How does a binder grip a helical surface that mixes greasy and polar side chains? The site on this DUF721 domain-containing protein from Thermoflexibacter ruber offers methionine, leucine and isoleucine alongside glutamate, arginine and tyrosine. Burying the first group releases water, while burying the second costs hydrogen bonds that need replacing.

The target sequence: MRQSEVSSLGEAIDAYLKAYRLKDRYQEAGIVVSWTELMGAPIARYTQRIFIKNKTLFVEISSAPLKNELLMSKNQIIKILNQNAGGNLVEEVIFL

The starting binder, a nanobody: QVQLVESGGGLVQAGGSLRLSCAASGSISSINVYGWYRQAPGKQRDFLAVILSAGGTDYADSVKGRFTISRDNAKNTAYLQMNSLKVEDTAVYYCAAIQYVGGRFEYWGQGTQVTVSS

This is the structural model for those sequences.
């Protein structure tokens, strides 16, 4: 019996994220707190989802204009996140 | 370091209008985002409006249609035009700014009092 894990692309993505989330849940919690505190209230308002995979931080931003604004400052954002973490936690940021 | 100074607050009758200004000074390269917030005594600080460097805006539902945020990049100043003011708009109004240069992004002003009387 073929399970329906691929009955839609959305279901396949959710299953992958669930498995990956269990592995990285601890690390993700620390990143979420840092993002909110460092980026400030105007940015945190539009941040829907944050997770990290292979030192790439994925940030879902619900405002396309804000997403474009953040992209222009990506390198500075990576720098301050890593400075706050005391290490090389993030090498890349992708805005979803 | 960036300093923000709000001005334009005061006493106004219900139904009236005020325009607040937020002047940024100091080590300014380019302010990416301005935001307006308010805090009434004993309450949490509430989001009101945000404006991006390209001019995109968003508003809290409670002020949509009554408040308008704008910015003048040449003056490093943001504005909040407040129309149809209500007694419940009475609060200290704060400006926030974000500049993605240096180690700190977010800056806040000291606040300006707006009091709406019936």
């Amino acid at each position: 019996m073929r399970q329906s894990e691929v009955s839609s692309l959305g279901e396949a993505i959710d299953a992958y994220l669930k498995a990956y989330r269990l592995k990285d849940r601890y690390q993700e919690a620390g990143i979420v707190v840092s993002w909110t505190e460092l980026m400030g209230a105007p940015i945190a308002r539009y941040t829907q989802r944050i997770f990290i995979k292979n030192k790439t931080l994925f940030v879902e931003i619900s405002s396309a204009p804000l997403k474009n604004e953040l992209l222009m400052s990506k390198n500075q954002i990576i720098k301050i996140l890593n400075q706050n973490a005391g290490g090389n936690l993030v090498e890349e940021v992708i805005f979803l | 370091q960036v300093q923000l100074v709000e001005s334009g607050g005061g006493l106004v009758q219900a139904g009236g209008s005020l325009r607040l200004s937020c002047a940024a000074s100091g080590s300014i390269s380019s302010i990416n985002v301005y935001g307006w917030y308010r805090q009434a005594p004993g309450k949490q600080r509430d989001f009101l409006a945000v404006i991006l460097s390209a001019g995109g805006t968003d508003y809290a539902d409670s002020v949509k249609g009554r408040f308008t945020i704008s910015r003048d990049n040449a003056k490093n100043t943001a504005y909040l035009q407040m129309n149809s003011l209500k007694v419940e708009d009475t609060a200290v109004y704060y400006c926030a700014a974000i500049q993605y240069v240096g180690g700190r992004f977010e800056y806040w002003g000291q606040g300006t009092q707006v009091t709406v009387s019936s």

All structures and binding effects here are computed, not measured. Numbering runs sequentially along each chain, not by an antibody scheme. Every mutation is in the binder and is made on the best design so far.

## Design 1

We change serine 53 to threonine in CDR2. The starting binder has no reliable pose, so Ser53 has no known partners. Does this give better predicted affinity?

Prediction: No, about equal affinity. The pose stays uncertain, leaving no contacts to interpret, and we keep Ser53.

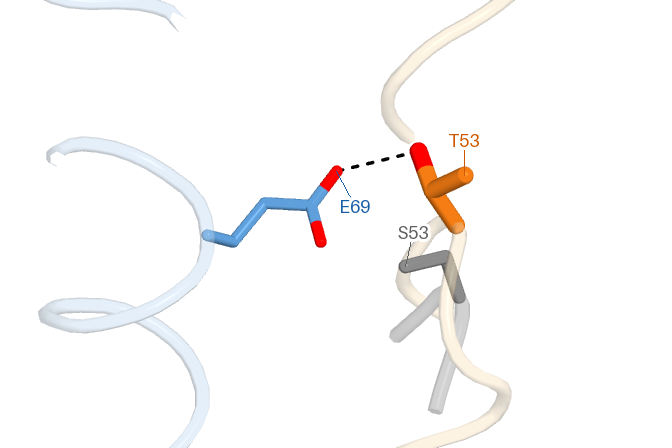
Serine 53 to threonine near target Glu69, with the old side chain gray, the new orange and the target blue. The close-ups each come from a single predicted structure, whose polar contacts are dashed; the text follows the consensus of the predictions, so the two can differ.

## Design 2

Next comes valine 33 to isoleucine in CDR1, again without known partners. Is modelled affinity enhanced over the starting binder?

Prediction: Yes, enhanced. A credible pose emerges, with Ile33 against target Pro42 and Ile43. The extra carbon plausibly helps it reach this nonpolar patch. Ile33 carries forward.

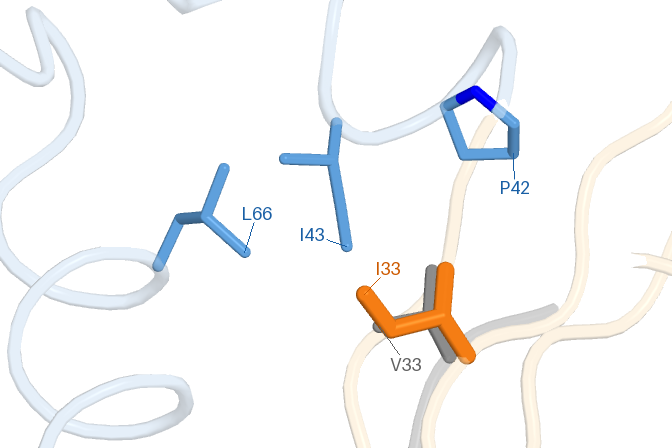
Valine 33 to isoleucine, with target Pro42, Ile43 and Leu66.

## Design 3

In CDR2, Asp58 lies against target Tyr46 and hydrogen-bonds to it. If we change aspartate 58 to tyrosine, which way does computed binding move?

Prediction: Sharply downward. The pose becomes unreliable, perhaps because a bulky ring cannot replace a compact carboxylate. Asp58 stays.

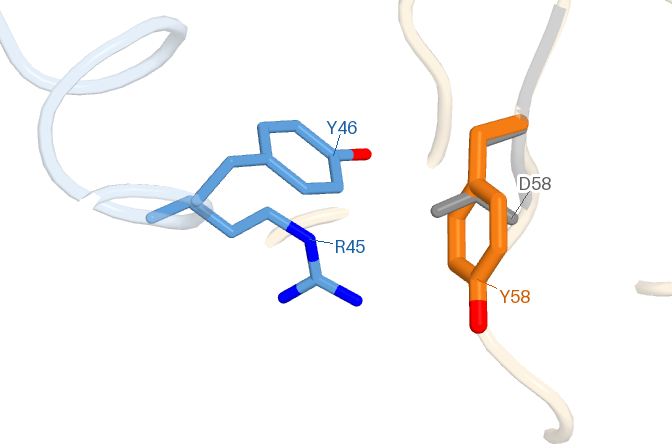
Aspartate 58 to tyrosine, laid onto the earlier design's pose, with target Arg45 and Tyr46.

## Design 4

Two CDR3 mutations come together: valine 101 to glutamine and glycine 103 to alanine. Val101 has no consistent partner, and Gly103 grazes target Ile80. Do they give better predicted affinity?

Prediction: Yes, better affinity. Gln101 brushes target Gln76, and Ala103 brushes Leu38 and Ile80. Such faint contacts explain little, and neither mutation can be credited alone. Both carry forward.

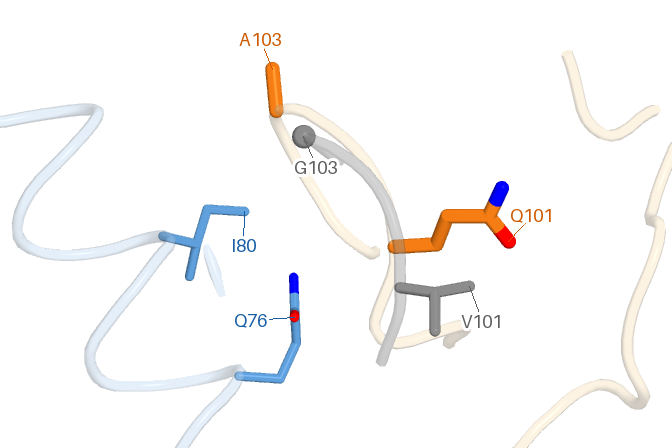
Valine 101 to glutamine and glycine 103 to alanine, with target Gln76 and Ile80.

## Design 5

Tyr100 in CDR3 rests against target Ile43, Leu70 and Ser73. Does changing tyrosine 100 to phenylalanine enhance modelled affinity?

Prediction: Yes, greatly enhanced. Phe100 keeps those partners and adds Met39 and Ile77. Target Glu69 also gains a hydrogen bond from binder Asn32 and contact with Ile33. The ring probably settles better among greasy side chains without a hydroxyl to bury. This becomes the best design so far.

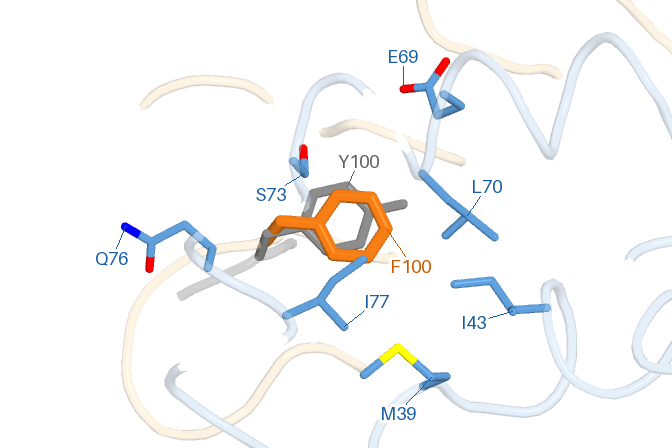
Tyrosine 100 to phenylalanine, with target Met39, Ile43, Leu70, Ser73 and Ile77.

## Design 6

Another CDR3 ring, Phe105, covers target Met39, Gln76, Ile77 and Ile80. Which way does changing phenylalanine 105 to glycine move computed binding?

Prediction: Downward. Gly105 only skims target Leu38 and Ile80. Binder Tyr37 now meets target Ala41, and Phe100 reaches Ile80, but these apparently cannot repay the lost ring. Phe105 stays.

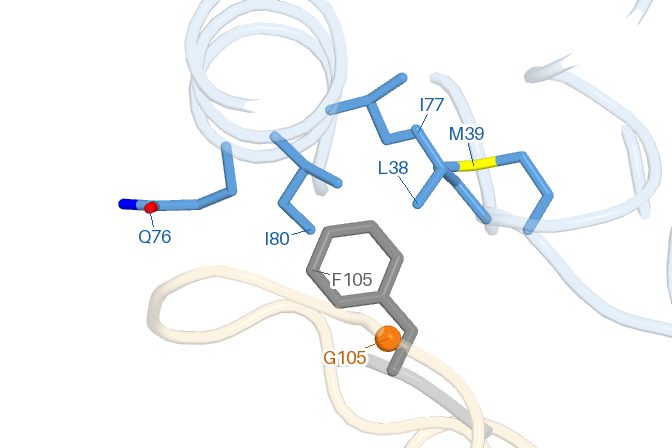
Phenylalanine 105 to glycine, with target Met39, Gln76, Ile77 and Ile80.

## Design 7

Next door, Arg104 just grazes target Ile80. Does changing arginine 104 to threonine give better predicted affinity?

Prediction: No, about equal affinity. Thr104 makes the same glancing contact, suggesting that neither length nor charge matters much here. We keep Arg104.

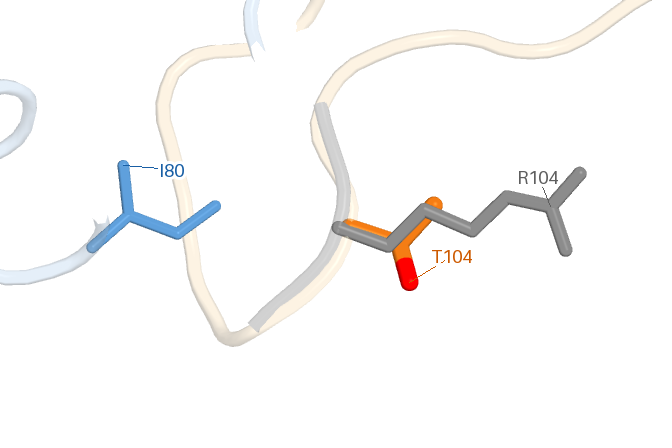
Arginine 104 to threonine, with target Ile80.

## Design 8

Phe100 touches target Met39, Ile43, Leu70, Ser73 and Ile77. Does changing phenylalanine 100 to valine enhance modelled affinity?

Prediction: No, greatly diminished. Val100 retains only Ser73. Binder Gln101 gains a hydrogen bond to that serine, while Ile33 loses target Glu69. Valine is nonpolar but seems too short to fill the space, so Phe100 stays.

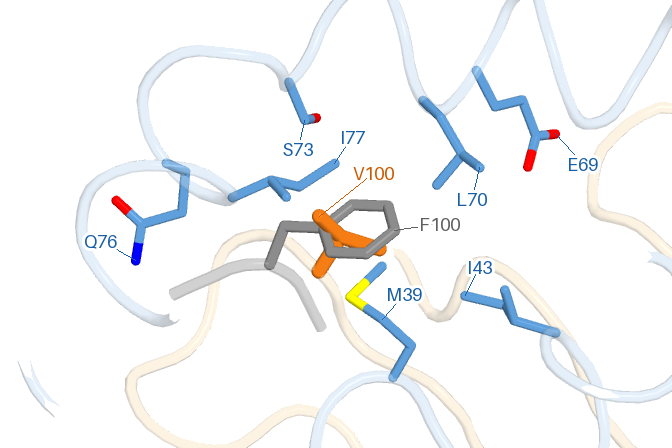
Phenylalanine 100 to valine, with target Met39, Ile43, Leu70, Ser73 and Ile77.

## Design 9

Ile98 in CDR3 leans on target Pro42. Which way does changing isoleucine 98 to leucine move computed binding?

Prediction: No clear change. Leu98 touches both Pro42 and Ile43, but binder Ile33 and Phe100 lose Ile43, and Phe100 also loses Ile77. Gains and losses may cancel. We keep Ile98.

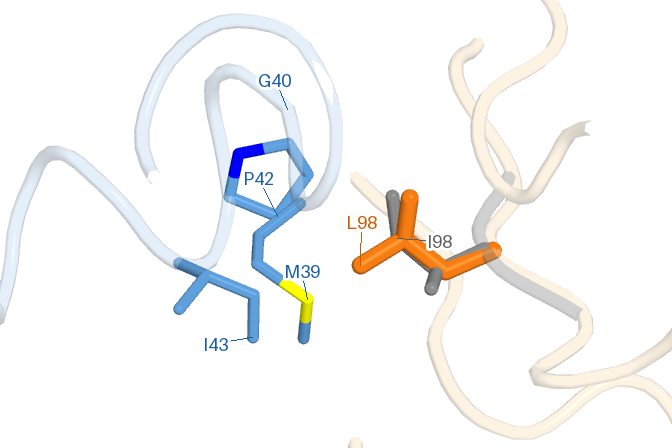
Isoleucine 98 to leucine, with target Pro42 and Ile43.

## Design 10

We revisit aspartate 58 to tyrosine, now with Phe100, Gln101 and Ala103 in place. Asp58 still touches and hydrogen-bonds to target Tyr46. Is predicted affinity better?

Prediction: No, far poorer affinity. Tyr58 contacts target Tyr46 and Ser63, but its hydrogen bond goes to Ser63. Binder Tyr37 and Val50 gain target Ala41 and Pro42, respectively. These additions apparently cannot replace the carboxylate's bond to Tyr46. Asp58 stays.

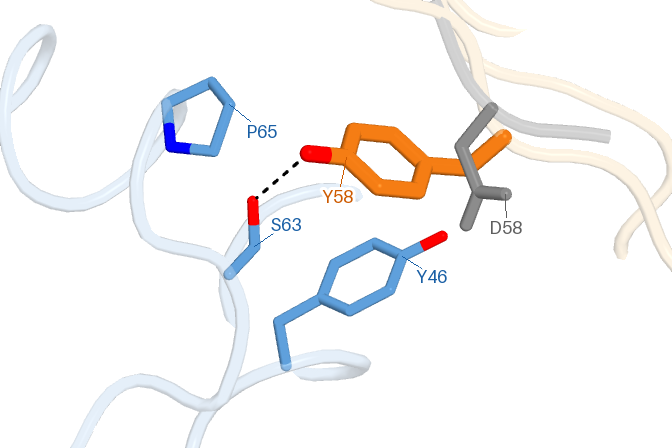
Aspartate 58 to tyrosine, with target Tyr46, Ser63 and Pro65.

## Design 11

Back at Ile98, beside target Pro42, does changing isoleucine 98 to tyrosine enhance modelled affinity?

Prediction: No, greatly diminished. Tyr98 touches target Gly40 and Pro42, binder Tyr37 meets Ala41, and the Gly102 backbone hydrogen-bonds to Gln76. However, binder Ile33 loses Ile43, Phe100 loses Ile77, and Glu106 loses Gly40. The ring probably crowds its neighbors out of position. Ile98 stays.

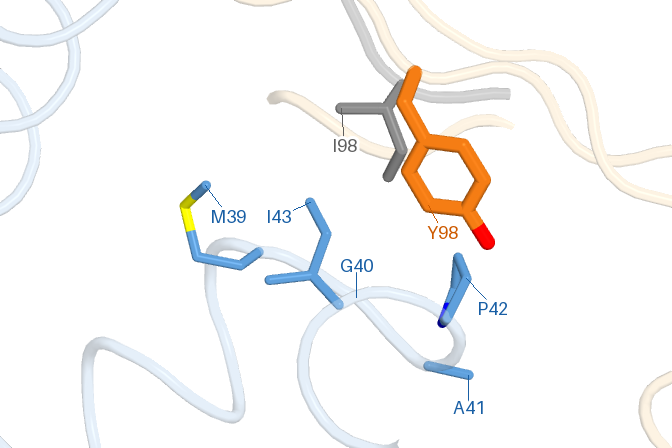
Isoleucine 98 to tyrosine, with target Gly40, Pro42 and Ile43.

## Design 12

Gly102 in CDR3 lightly touches target Gln76, Ile80 and Gln83. Which way does changing glycine 102 to arginine move computed binding?

Prediction: Downward. Arg102 still brushes Gln76 and Ile80. The contacts hardly explain the decline, though the loop may need glycine's flexibility. Gly102 stays.

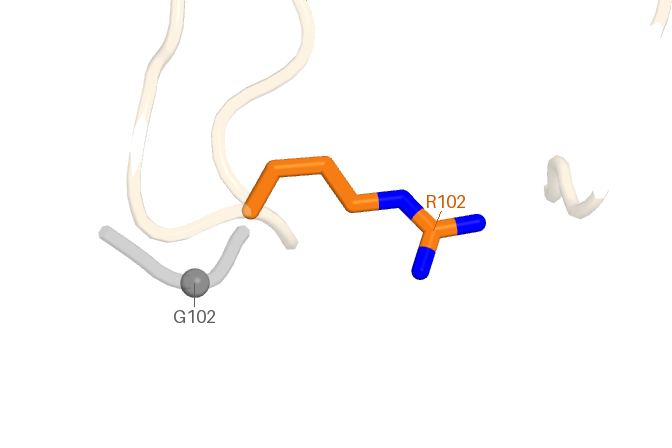
Glycine 102 to arginine, with no target residue close enough to draw.

## Design 13

We pair phenylalanine 100 to glycine with alanine 103 to proline. Phe100 sits among target Met39, Ile43, Leu70, Ser73 and Ile77, while Ala103 skims Ile80 and Gln83. Is predicted affinity better?

Prediction: No, far poorer affinity. No dependable pose remains. Losing the ring could suffice, given the valine result, but proline may also distort the loop. Neither is kept.

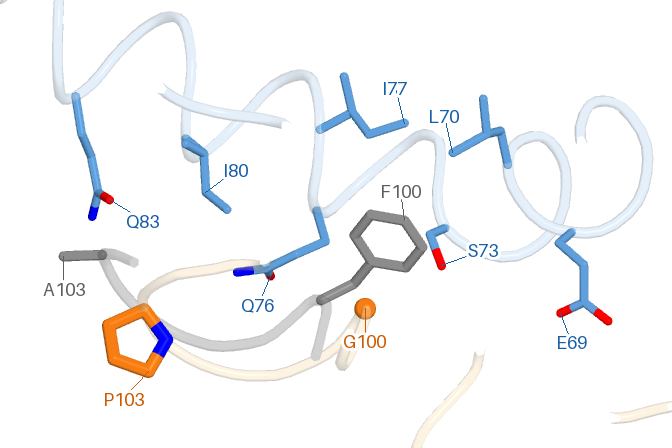
Phenylalanine 100 to glycine and alanine 103 to proline, with target Leu70, Ser73, Ile77 and Ile80.

## Design 14

Now we combine aspartate 58 to alanine with isoleucine 98 to tyrosine, at the positions touching target Tyr46 and Pro42, respectively. Is modelled affinity enhanced?

Prediction: No, greatly diminished. The pose is unresolved. Alanine cannot make aspartate's hydrogen bond, but Tyr98 is already costly alone, so alanine's share is unknown. Neither is kept.

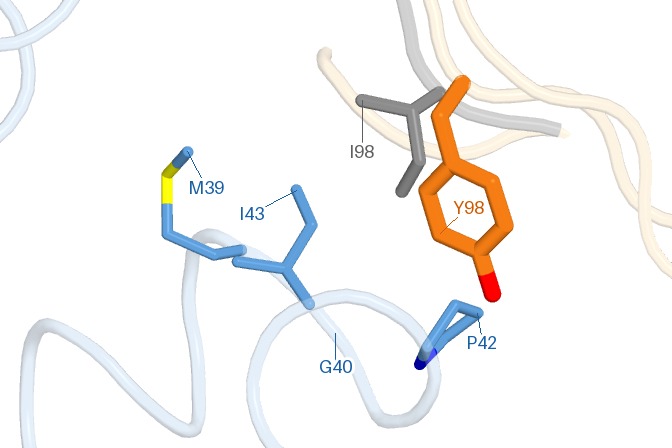
Isoleucine 98 to tyrosine, with target Met39, Gly40, Pro42 and Ile43.

## Design 15

Changing aspartate 58 to glutamate lengthens the side chain bonded to target Tyr46 while preserving its charge. Which way does computed binding move?

Prediction: Downward. Glu58 keeps both the contact and the bond with Tyr46 and adds a hydrogen bond to target Ser63. Binder Tyr37 gains Ala41, but Ile33 loses Glu69. The extra reach may shift the binder's seating. Asp58 stays.

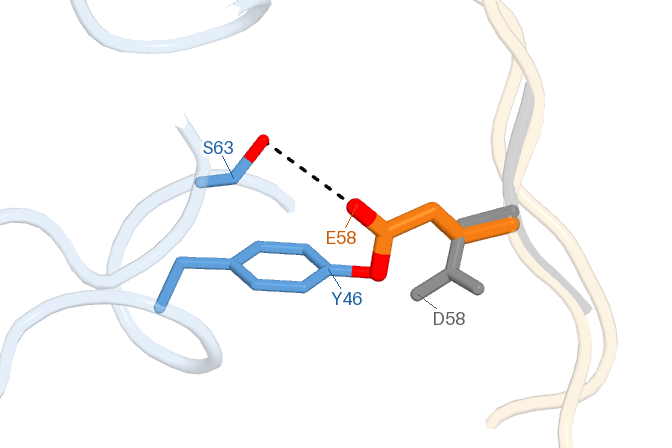
Aspartate 58 to glutamate, with target Tyr46 and Ser63.

## Design 16

At the same contact with target Tyr46, does changing aspartate 58 to tryptophan give better predicted affinity?

Prediction: No, far poorer affinity. The binder cannot be placed reliably. As with tyrosine, a large ring seems a poor substitute for a short acid. Asp58 stays.

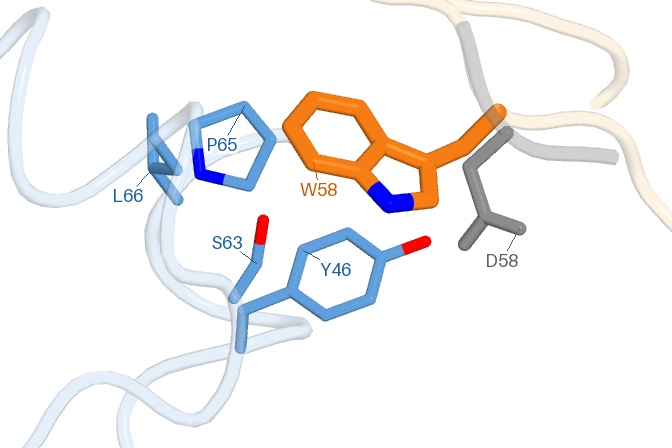
Aspartate 58 to tryptophan, with target Tyr46, Ser63, Pro65 and Leu66.

## Design 17

We pair asparagine 32 to threonine in CDR1 with aspartate 58 to arginine. The original residues hydrogen-bond to target Glu69 and Tyr46, respectively. Is modelled affinity enhanced?

Prediction: No, greatly diminished. The pose becomes uncertain. Both bonds may be disrupted, and arginine brings positive charge near target Arg45, but we cannot separate the effects. Neither is kept.

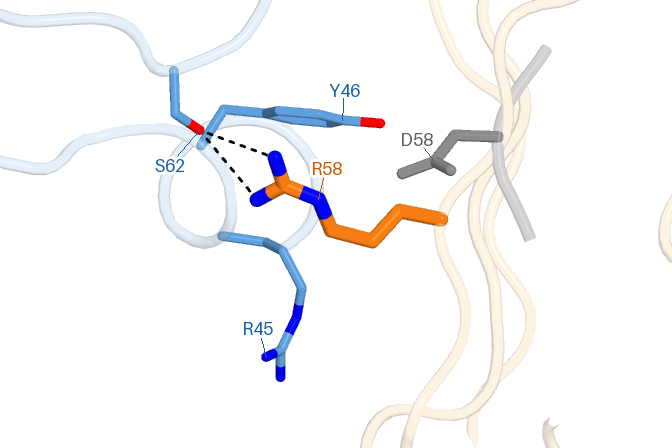
Aspartate 58 to arginine, with target Arg45, Tyr46 and Ser62.

## Design 18

We combine alanine 103 to aspartate with phenylalanine 105 to leucine. Ala103 grazes target Ile80 and Gln83, and Phe105 covers Met39, Gln76, Ile77 and Ile80. Which way does computed binding move?

Prediction: Downward. Asp103 brushes only Gln83. Leu105 meets target Leu38, Met39 and Ile80 but misses Gln76 and Ile77. Reduced coverage, a charge near greasy surface, or both could be responsible. Neither is kept.

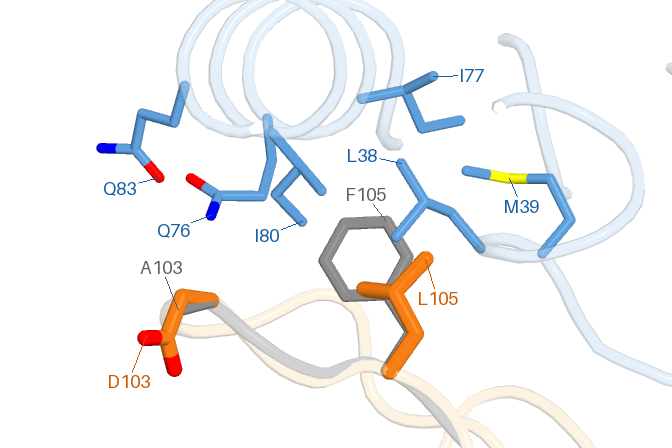
Alanine 103 to aspartate and phenylalanine 105 to leucine, with target Leu38, Met39, Ile77, Ile80 and Gln83.

## What does this target want?

The best overall is design 5, carrying Ile33, Phe100, Gln101 and Ala103. It has a well-defined modelled interface and far better predicted binding than the start.

Its sequence: QVQLVESGGGLVQAGGSLRLSCAASGSISSINIYGWYRQAPGKQRDFLAVILSAGGTDYADSVKGRFTISRDNAKNTAYLQMNSLKVEDTAVYYCAAIQFQGARFEYWGQGTQVTVSS

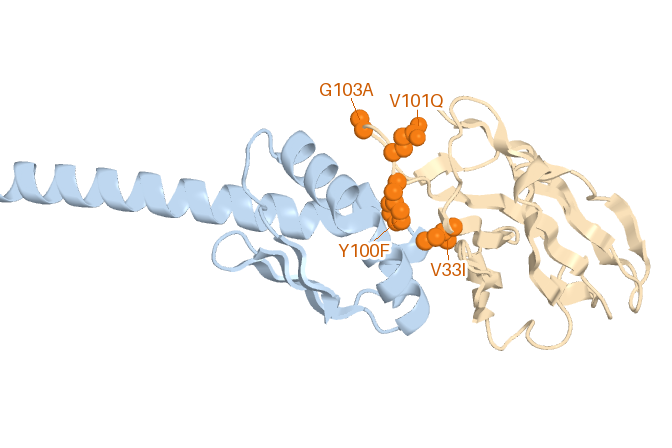
The whole final complex, with the target pale blue, the binder pale orange and side chains that differ from the start as orange spheres.

The predictions favor two phenylalanines in CDR3: Phe100 against target Met39, Ile43, Leu70, Ser73 and Ile77, and Phe105 across Met39, Gln76, Ile77 and Ile80. Beside them, they favor medium aliphatic side chains: isoleucine at 33, against target Ile43 and Glu69, and isoleucine or leucine at 98, against Pro42. At 58 they favor aspartate, a short acid hydrogen-bonded to target Tyr46.

Binder Asn32 and Ser53 hydrogen-bond to target Glu69, and Glu106 to the backbone of Ala41. Binder Phe47, Val50 and Leu52 cover target Arg45, Tyr46, and Pro65 with Leu66, respectively. These designs say little about the ideal side chains at those positions, while 104 tolerates either arginine or threonine.

The predictions disfavor shrinking either ring, a hydroxyl on the ring at 100, tyrosine at 98, arginine at 102, and longer or aromatic side chains at 58. Here a new contact seems worthwhile only when the existing ones survive it.